The target is the catalytic domain of a resolvase/invertase-type recombinase from Clostridia. The binding site combines the face of a helix, the edge of a neighbouring beta strand and the loops around them.

Target sequence: MKAVLYCRVDGPQTSFALDAIKGQQLYLMDFAKKNNMEIAGIYLDVGYHGRTMDRPGLQSVMQAVKEGNADVILVTNYNRLYRGRFPKELQELPVVSLKEQSRKRERGGKEHDI

The starting design is a 65-residue minibinder: GILVIEFRGMTAKEIVKEFLQILKKSKDLSPEDLRFIRELFDMLLYMLNDKNKTFRVTIIFNFKN

The binder's second helix lies along the target from Gln13 to Met29, and its second strand pairs with the target backbone from Ala40 to Val46. All structures and binding effects here are computed rather than measured, so they may be mistaken.

Would a variant with phenylalanine 36 to tyrosine and valine 57 to lysine be predicted to bind better or worse than the starting design? Binder Phe36 rests on target Gln13, Thr14, Ala17 and Leu18, and binder Val57 on target Ala40.

Prediction: Far worse, with no reliable bound arrangement. A hydroxyl or a charge may be costly against these largely nonpolar patches, but the two effects cannot be separated.

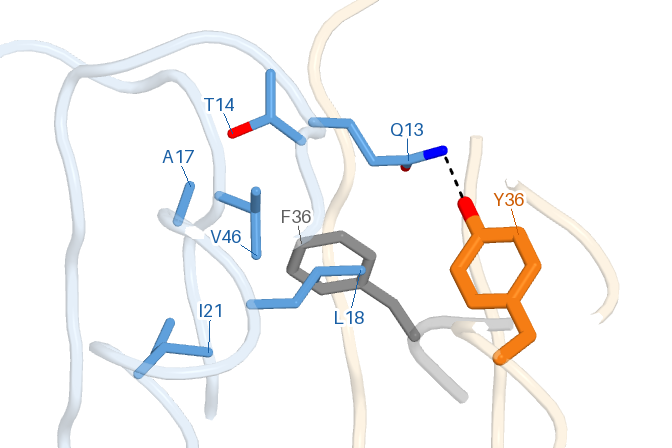
Phenylalanine 36 to tyrosine, with the old side chain gray, the new one orange and target residues, including Gln13, Ala17 and Leu18, blue. In every panel, a dashed line is a polar contact in that particular model; the description keeps to bonds found in a majority of the models.

Would you expect glutamate 32 to lysine to help the starting design engage the target? Binder Glu32 only grazes target Gln13.

Prediction: Yes, it should help. Lys32 settles against target Gln13, and binder Leu44 and Val57 gain contacts with target Met29 and Gly41, respectively. Lysine's longer chain may reach the target loop more easily. This variant becomes the working design.

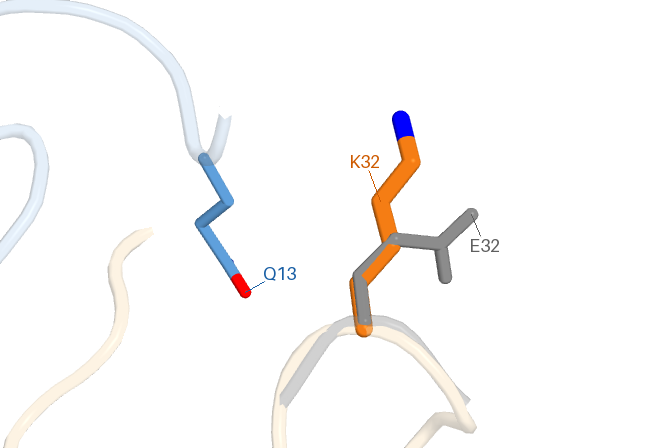
Glutamate 32 to lysine, beside target Gln13.

True or false: the phenylalanine 63 to lysine variant is predicted to bind less tightly than the working design? Binder Phe63, at the end of the pairing strand, touches target Gln13 and Val46.

Prediction: True, it is expected to bind less tightly. Lys63 hardly reaches target Gln13, the strand pairing slips, and binder Leu40 leaves target Leu18, Ile21 and Lys22. The phenyl ring probably helps keep the strand in place, and it stays.

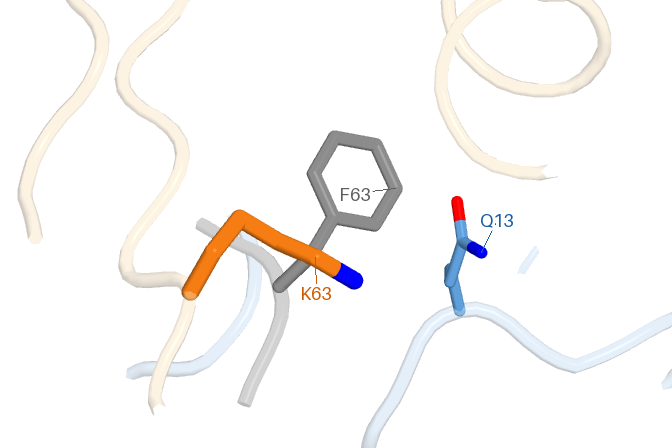
Phenylalanine 63 to lysine near target Gln13, with the old binder laid onto the new pose.

Does combining tyrosine 46 to glycine, methionine 47 to tyrosine and asparagine 65 to glutamine strengthen the binder's predicted hold? Binder Met47 touches target Met29, while the other two have no lasting contact.

Prediction: No, computed binding gets weaker, and the mutations are dropped. Tyr47 reaches target Met29 and Ile39, but contacts with target Gln13, Leu18 and Ala40 are lost elsewhere. Glycine may loosen the binder helix, though this variant isolates no cause.

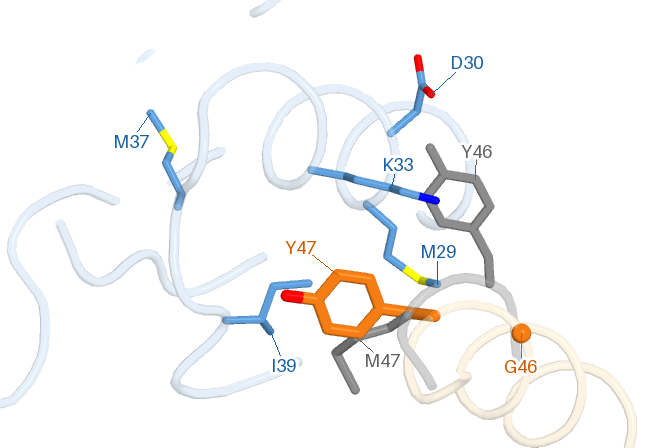
Methionine 47 to tyrosine and tyrosine 46 to glycine, with target Met29, Lys33 and Ile39.

Does phenylalanine 63 to tyrosine reduce computed binding? The mutation adds a hydroxyl to the binder ring that lies against target Gln13 and Val46.

Prediction: Yes, predicted binding falls sharply, and no dependable pose emerges. With lysine also faring poorly, the position seems to prefer a side chain without a polar tip. Phe63 is retained.

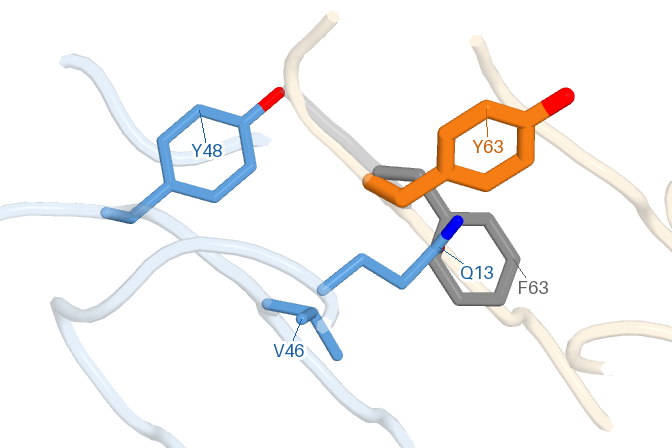
Phenylalanine 63 to tyrosine, with target Gln13, Val46 and Tyr48.

Would a variant with methionine 43 to valine and lysine 64 to tyrosine be expected to bind better or worse than the working design? Binder Met43 touches target Lys22 and Leu26. Binder Lys64 pairs with the backbone of target Val46 and lies against Gly47 and Tyr48.

Prediction: Better, in the model. Val43 touches target Lys22, Gln25 and Leu26, while Tyr64 has no lasting contact. The binder shifts, pairing its Arg56 and Thr58 with target Ile42 and Leu44 and giving up contacts with target Gln13. Compact valine may fit well between the helices, but neither mutation can claim the gain alone. Both are carried forward.

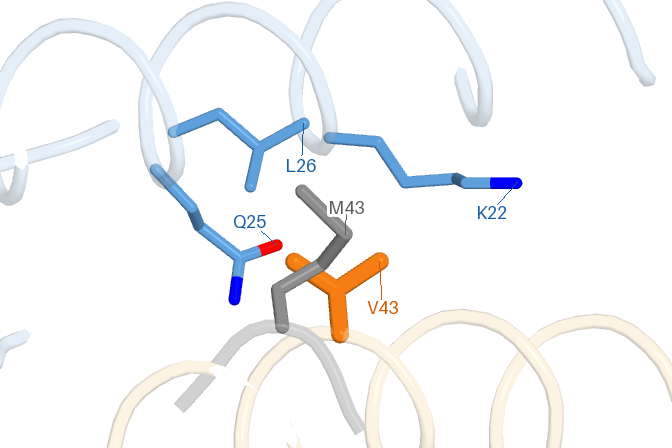
Methionine 43 to valine, with target Lys22, Gln25 and Leu26.

Would you expect methionine 47 to tyrosine, on its own, to help? In the working design, binder Met47 rests on target Leu26 and Met29.

Prediction: Yes, it should help, and it is kept. Tyr47 spans target Met29 and Ile39, a nonpolar patch that a broad ring plausibly covers better. The pose moves again: binder Lys32 and Asp33 regain target Gln13, and binder Arg35 hydrogen-bonds to target Ser15. The earlier setback involving Tyr47 may therefore reflect its companion mutations or the different background.

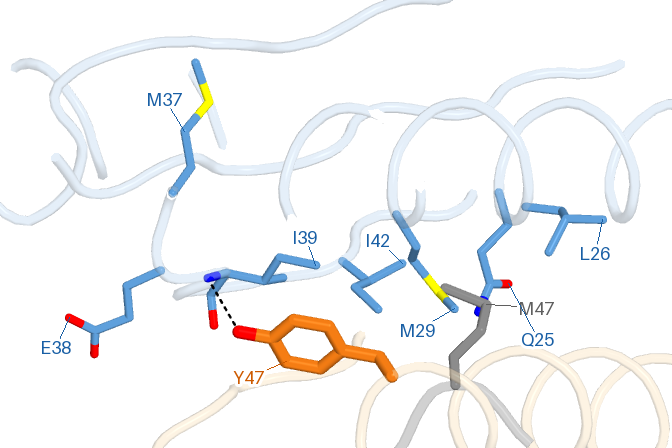
Methionine 47 to tyrosine, with target Leu26, Met29 and Ile39.

True or false: the glutamate 39 to glutamine variant is predicted to bind less tightly than the working design? Binder Glu39 lies against target Leu18 and Lys22, forming a salt bridge with the lysine.

Prediction: True, it is modelled as binding far less tightly. Gln39 keeps only target Leu18, and binder Arg35 loses target Ser15 and Leu18. Glutamine is about the same size but neutral, so the negative charge is probably what matters. Glu39 stays.

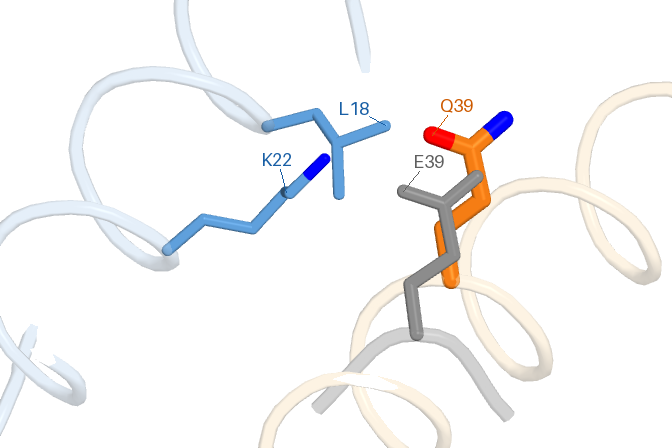
Glutamate 39 to glutamine, with target Leu18 and Lys22.

Does leucine 44 to valine strengthen the binder's modelled hold? Binder Leu44 just brushes target Gln25, Met29 and Ile42.

Prediction: No, expected binding stays roughly where it was. Val44 brushes the same residues, which suggests that this side chain contributes little to the interface. The working design keeps leucine.

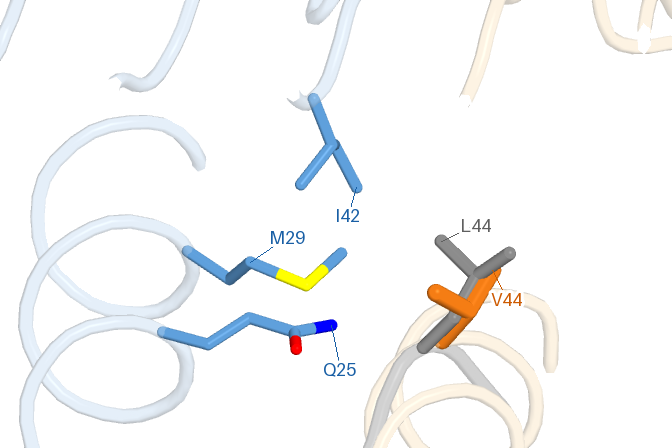
Leucine 44 to valine, with target Gln25, Met29 and Ile42.

Does valine 57 to glutamate reduce predicted binding? Binder Val57, early in the pairing strand, now sits against target Ile39 and Gly41.

Prediction: Yes, computed binding drops steeply, and the binder cannot be placed with confidence. A charge here would probably shed water without finding a partner, which could also apply to the earlier variant containing Lys57. The mutation is dropped.

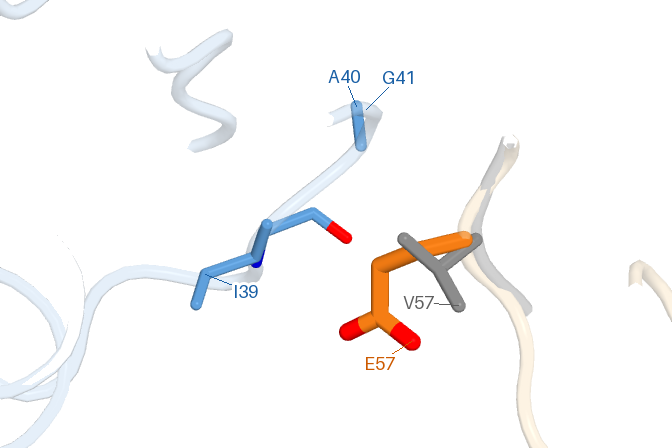
Valine 57 to glutamate, with target Ile39, Ala40 and Gly41.

Would the aspartate 33 to glycine variant be predicted to bind better or worse than the working design? Binder Asp33 hydrogen-bonds to target Gln13.

Prediction: Far worse. Gly33 scarcely meets target Gln13, and the hydrogen bond from binder Arg35 to target Ser15 also disappears. Losing a polar anchor and adding flexibility may both unsettle this end of the helix. Asp33 remains.

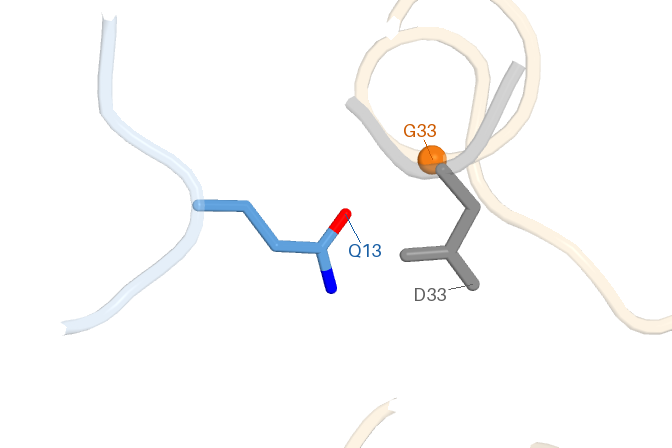
Aspartate 33 to glycine, beside target Gln13.

Would you expect leucine 40 to phenylalanine, together with tyrosine 47 to methionine, to help? Binder Leu40 nestles among target Ile21, Lys22 and Leu44, with its backbone hydrogen-bonded to Gln25. Binder Tyr47 covers target Met29 and Ile39.

Prediction: No, the pair should greatly hinder engagement. Phe40 keeps the backbone bond but now lies against target Gln25, Ile42 and Leu44, and Met47 touches target Met29 and Asp30. Undoing the favorable tyrosine probably explains some of the loss, and the bulkier ring at 40 may add to it. Neither is kept.

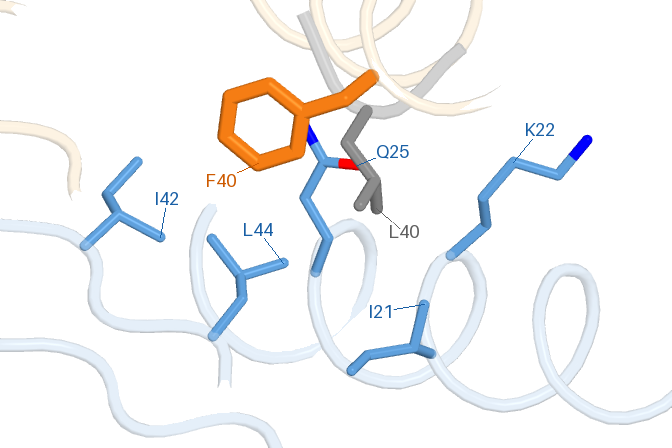
Leucine 40 to phenylalanine, with target Ile21, Lys22, Gln25, Ile42 and Leu44.

True or false: a variant with aspartate 33 to glutamate, arginine 35 to asparagine and phenylalanine 61 to histidine is expected to bind less tightly than the working design? Binder Asp33 hydrogen-bonds to target Gln13, binder Arg35 contacts target Ser15 and Leu18, and binder Phe61 rests on target Leu44.

Prediction: True, predicted binding is far weaker, with no trustworthy pose. The mutations alter the reach of two polar side chains and make a nonpolar contact more polar. Any of these could be responsible, and all are dropped.

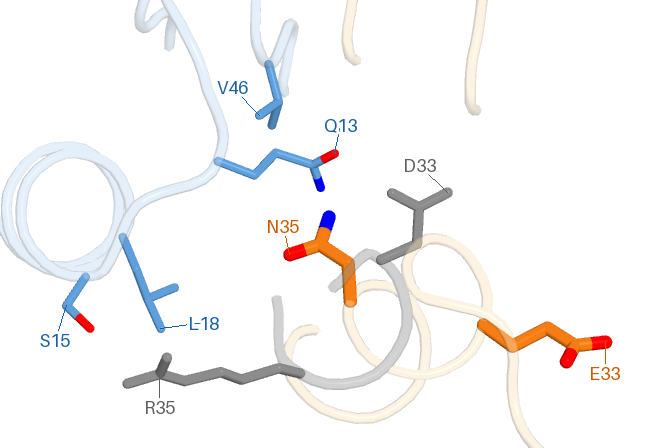
Arginine 35 to asparagine and aspartate 33 to glutamate near target Gln13, Ser15 and Leu18, with the variant laid onto the earlier design's pose.

Does combining aspartate 50 to methionine, valine 57 to phenylalanine and isoleucine 60 to glutamine strengthen the predicted hold? Binder Asp50 lies in a loop without lasting target contact, and binder Val57 touches target Ile39 and Gly41. Binder Ile60 pairs with the backbone of target Ile42 and Leu44 and leans on Tyr43.

Prediction: Yes, modelled binding strengthens. Gln60 keeps those contacts and adds a hydrogen bond to target Ser60, Phe57 rests on target Ala40, and Met50 remains unengaged. Binder Ile59 also gains target Ile42 and Leu44. The new bond and closer strand packing may both contribute, though the credit cannot be divided. All three mutations join the working design.

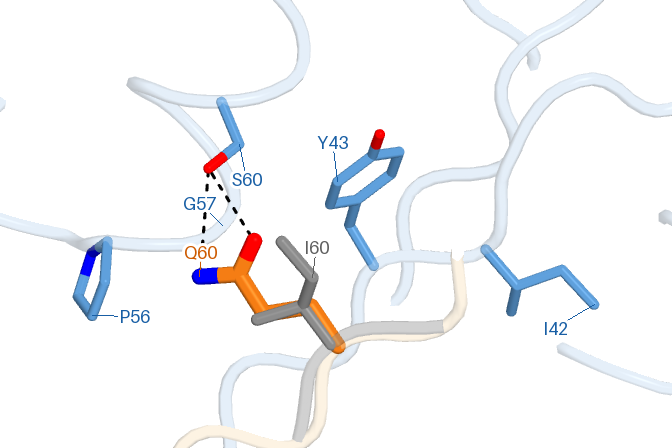
Isoleucine 60 to glutamine, with target Ile42, Tyr43 and Ser60.

Does leucine 44 to valine, paired with phenylalanine 61 to valine, reduce computed binding? Binder Leu44 skims target Gln25, Met29 and Ile42, while binder Phe61 covers the target's own Leu44.

Prediction: Yes, it is expected to reduce it greatly. Val44 skims the same residues, but Val61 hardly reaches target Leu44 and Val46. Since valine at 44 made little difference earlier, loss of the large ring at 61 is the likelier cause. The working design is unchanged.

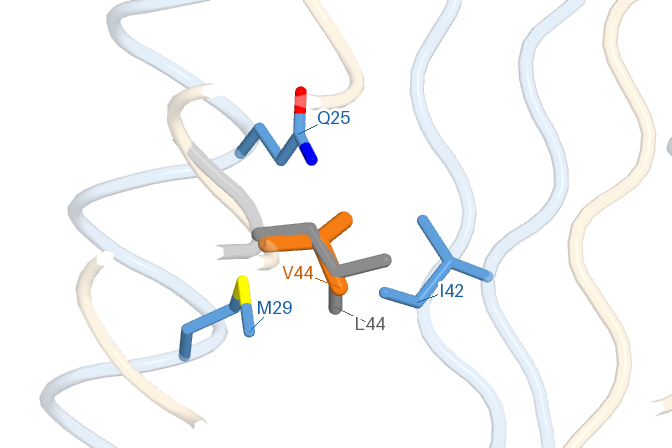
Leucine 44 to valine, shown against target Gln25, Met29 and Ile42.

Would the leucine 40 to alanine variant be expected to bind better or worse than the working design? Binder Leu40 still contacts target Ile21, Lys22 and Leu44, with its backbone bonded to Gln25.

Prediction: Worse. Ala40 retains only the backbone hydrogen bond, presumably because a methyl group is too short to fill the space between the target's helix and strand. Leu40 stays.

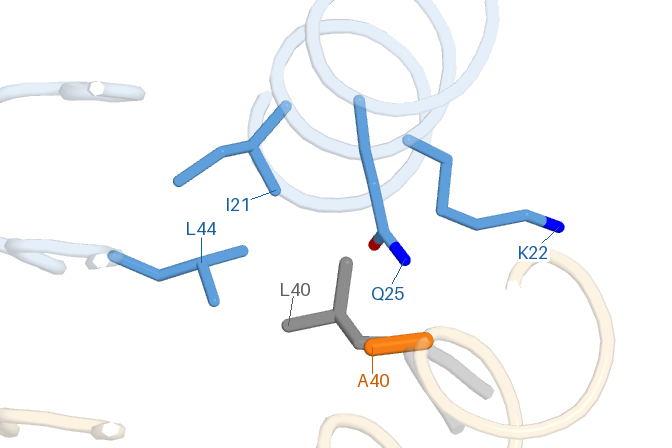
Leucine 40 to alanine, with target Ile21, Lys22, Gln25 and Leu44.

Would you expect isoleucine 59 to leucine to help? Binder Ile59 lies against target Ile42 and Leu44.

Prediction: No, it should hinder engagement. Leu59 keeps target Ile42 but loses Leu44. Isoleucine branches next to the backbone, a shape that suits strands and may fit this surface better, and it is retained.

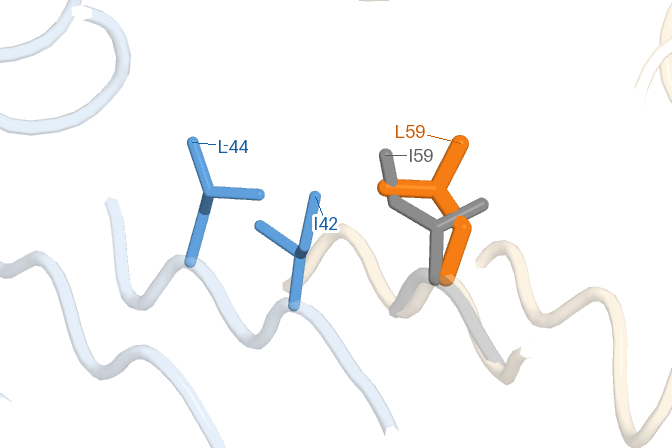
Isoleucine 59 to leucine, with target Ile42 and Leu44.

True or false: the isoleucine 22 to aspartate variant is predicted to bind less tightly than the working design? Ile22 is in the binder's first helix and makes no lasting contact with the target.

Prediction: False; computed binding is roughly equal. Asp22 also stays clear of the target, which probably explains why so large a chemical change matters little. It is not adopted.

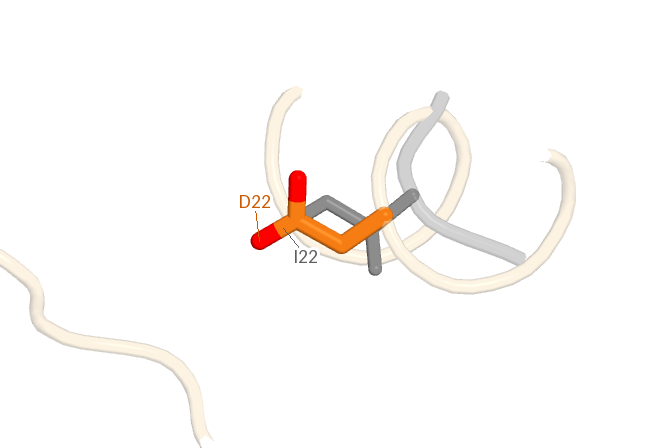
Isoleucine 22 to aspartate, with no target residue near enough to draw.

The best design overall carries glutamate 32 to lysine, methionine 43 to valine, methionine 47 to tyrosine, aspartate 50 to methionine, valine 57 to phenylalanine, isoleucine 60 to glutamine and lysine 64 to tyrosine. It is predicted to bind far better than the start, with a confidently modelled interface.

Final sequence: GILVIEFRGMTAKEIVKEFLQILKKSKDLSPKDLRFIRELFDVLLYYLNMKNKTFRFTIQFNFYN

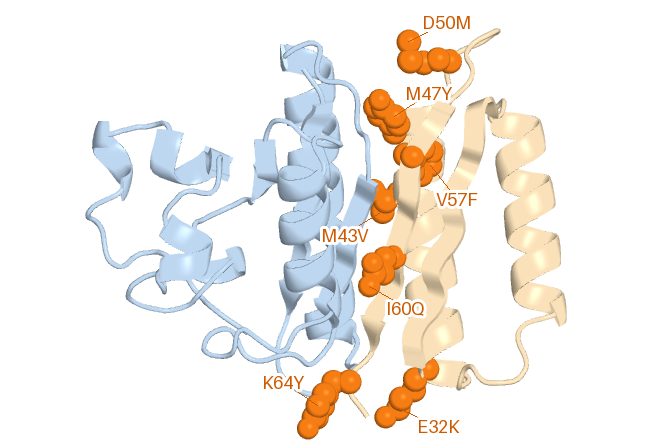
The whole final complex, with the target pale blue, the binder pale orange and the side chains that differ from the start as orange spheres.

The predictions favor a binder that meets this target with both a strand and a helix. Along the strand, binder Thr58, Gln60 and Asn62, followed by Tyr64, pair with the target backbone from Ala40 to Val46. Between them, nonpolar side chains are preferred: valine or phenylalanine at 57, isoleucine at 59, and phenylalanine at 63 and probably 61. Glutamine at 60 can add a hydrogen bond to target Ser60.

On the helix, the predictions favor binder Lys32 and Asp33 beside target Gln13, a negative charge at 39 facing target Lys22, leucine at 40 against target Ile21 and Leu44, and tyrosine at 47 over target Met29 and Ile39. Binder Arg35, Phe36 and Val43 also line the interface, though they are mutated only alongside other positions. The changes to avoid are a charge at binder position 57, a polar tip at 63, loss of the charge at 39, glycine at 33, and small side chains at 40 and probably 61.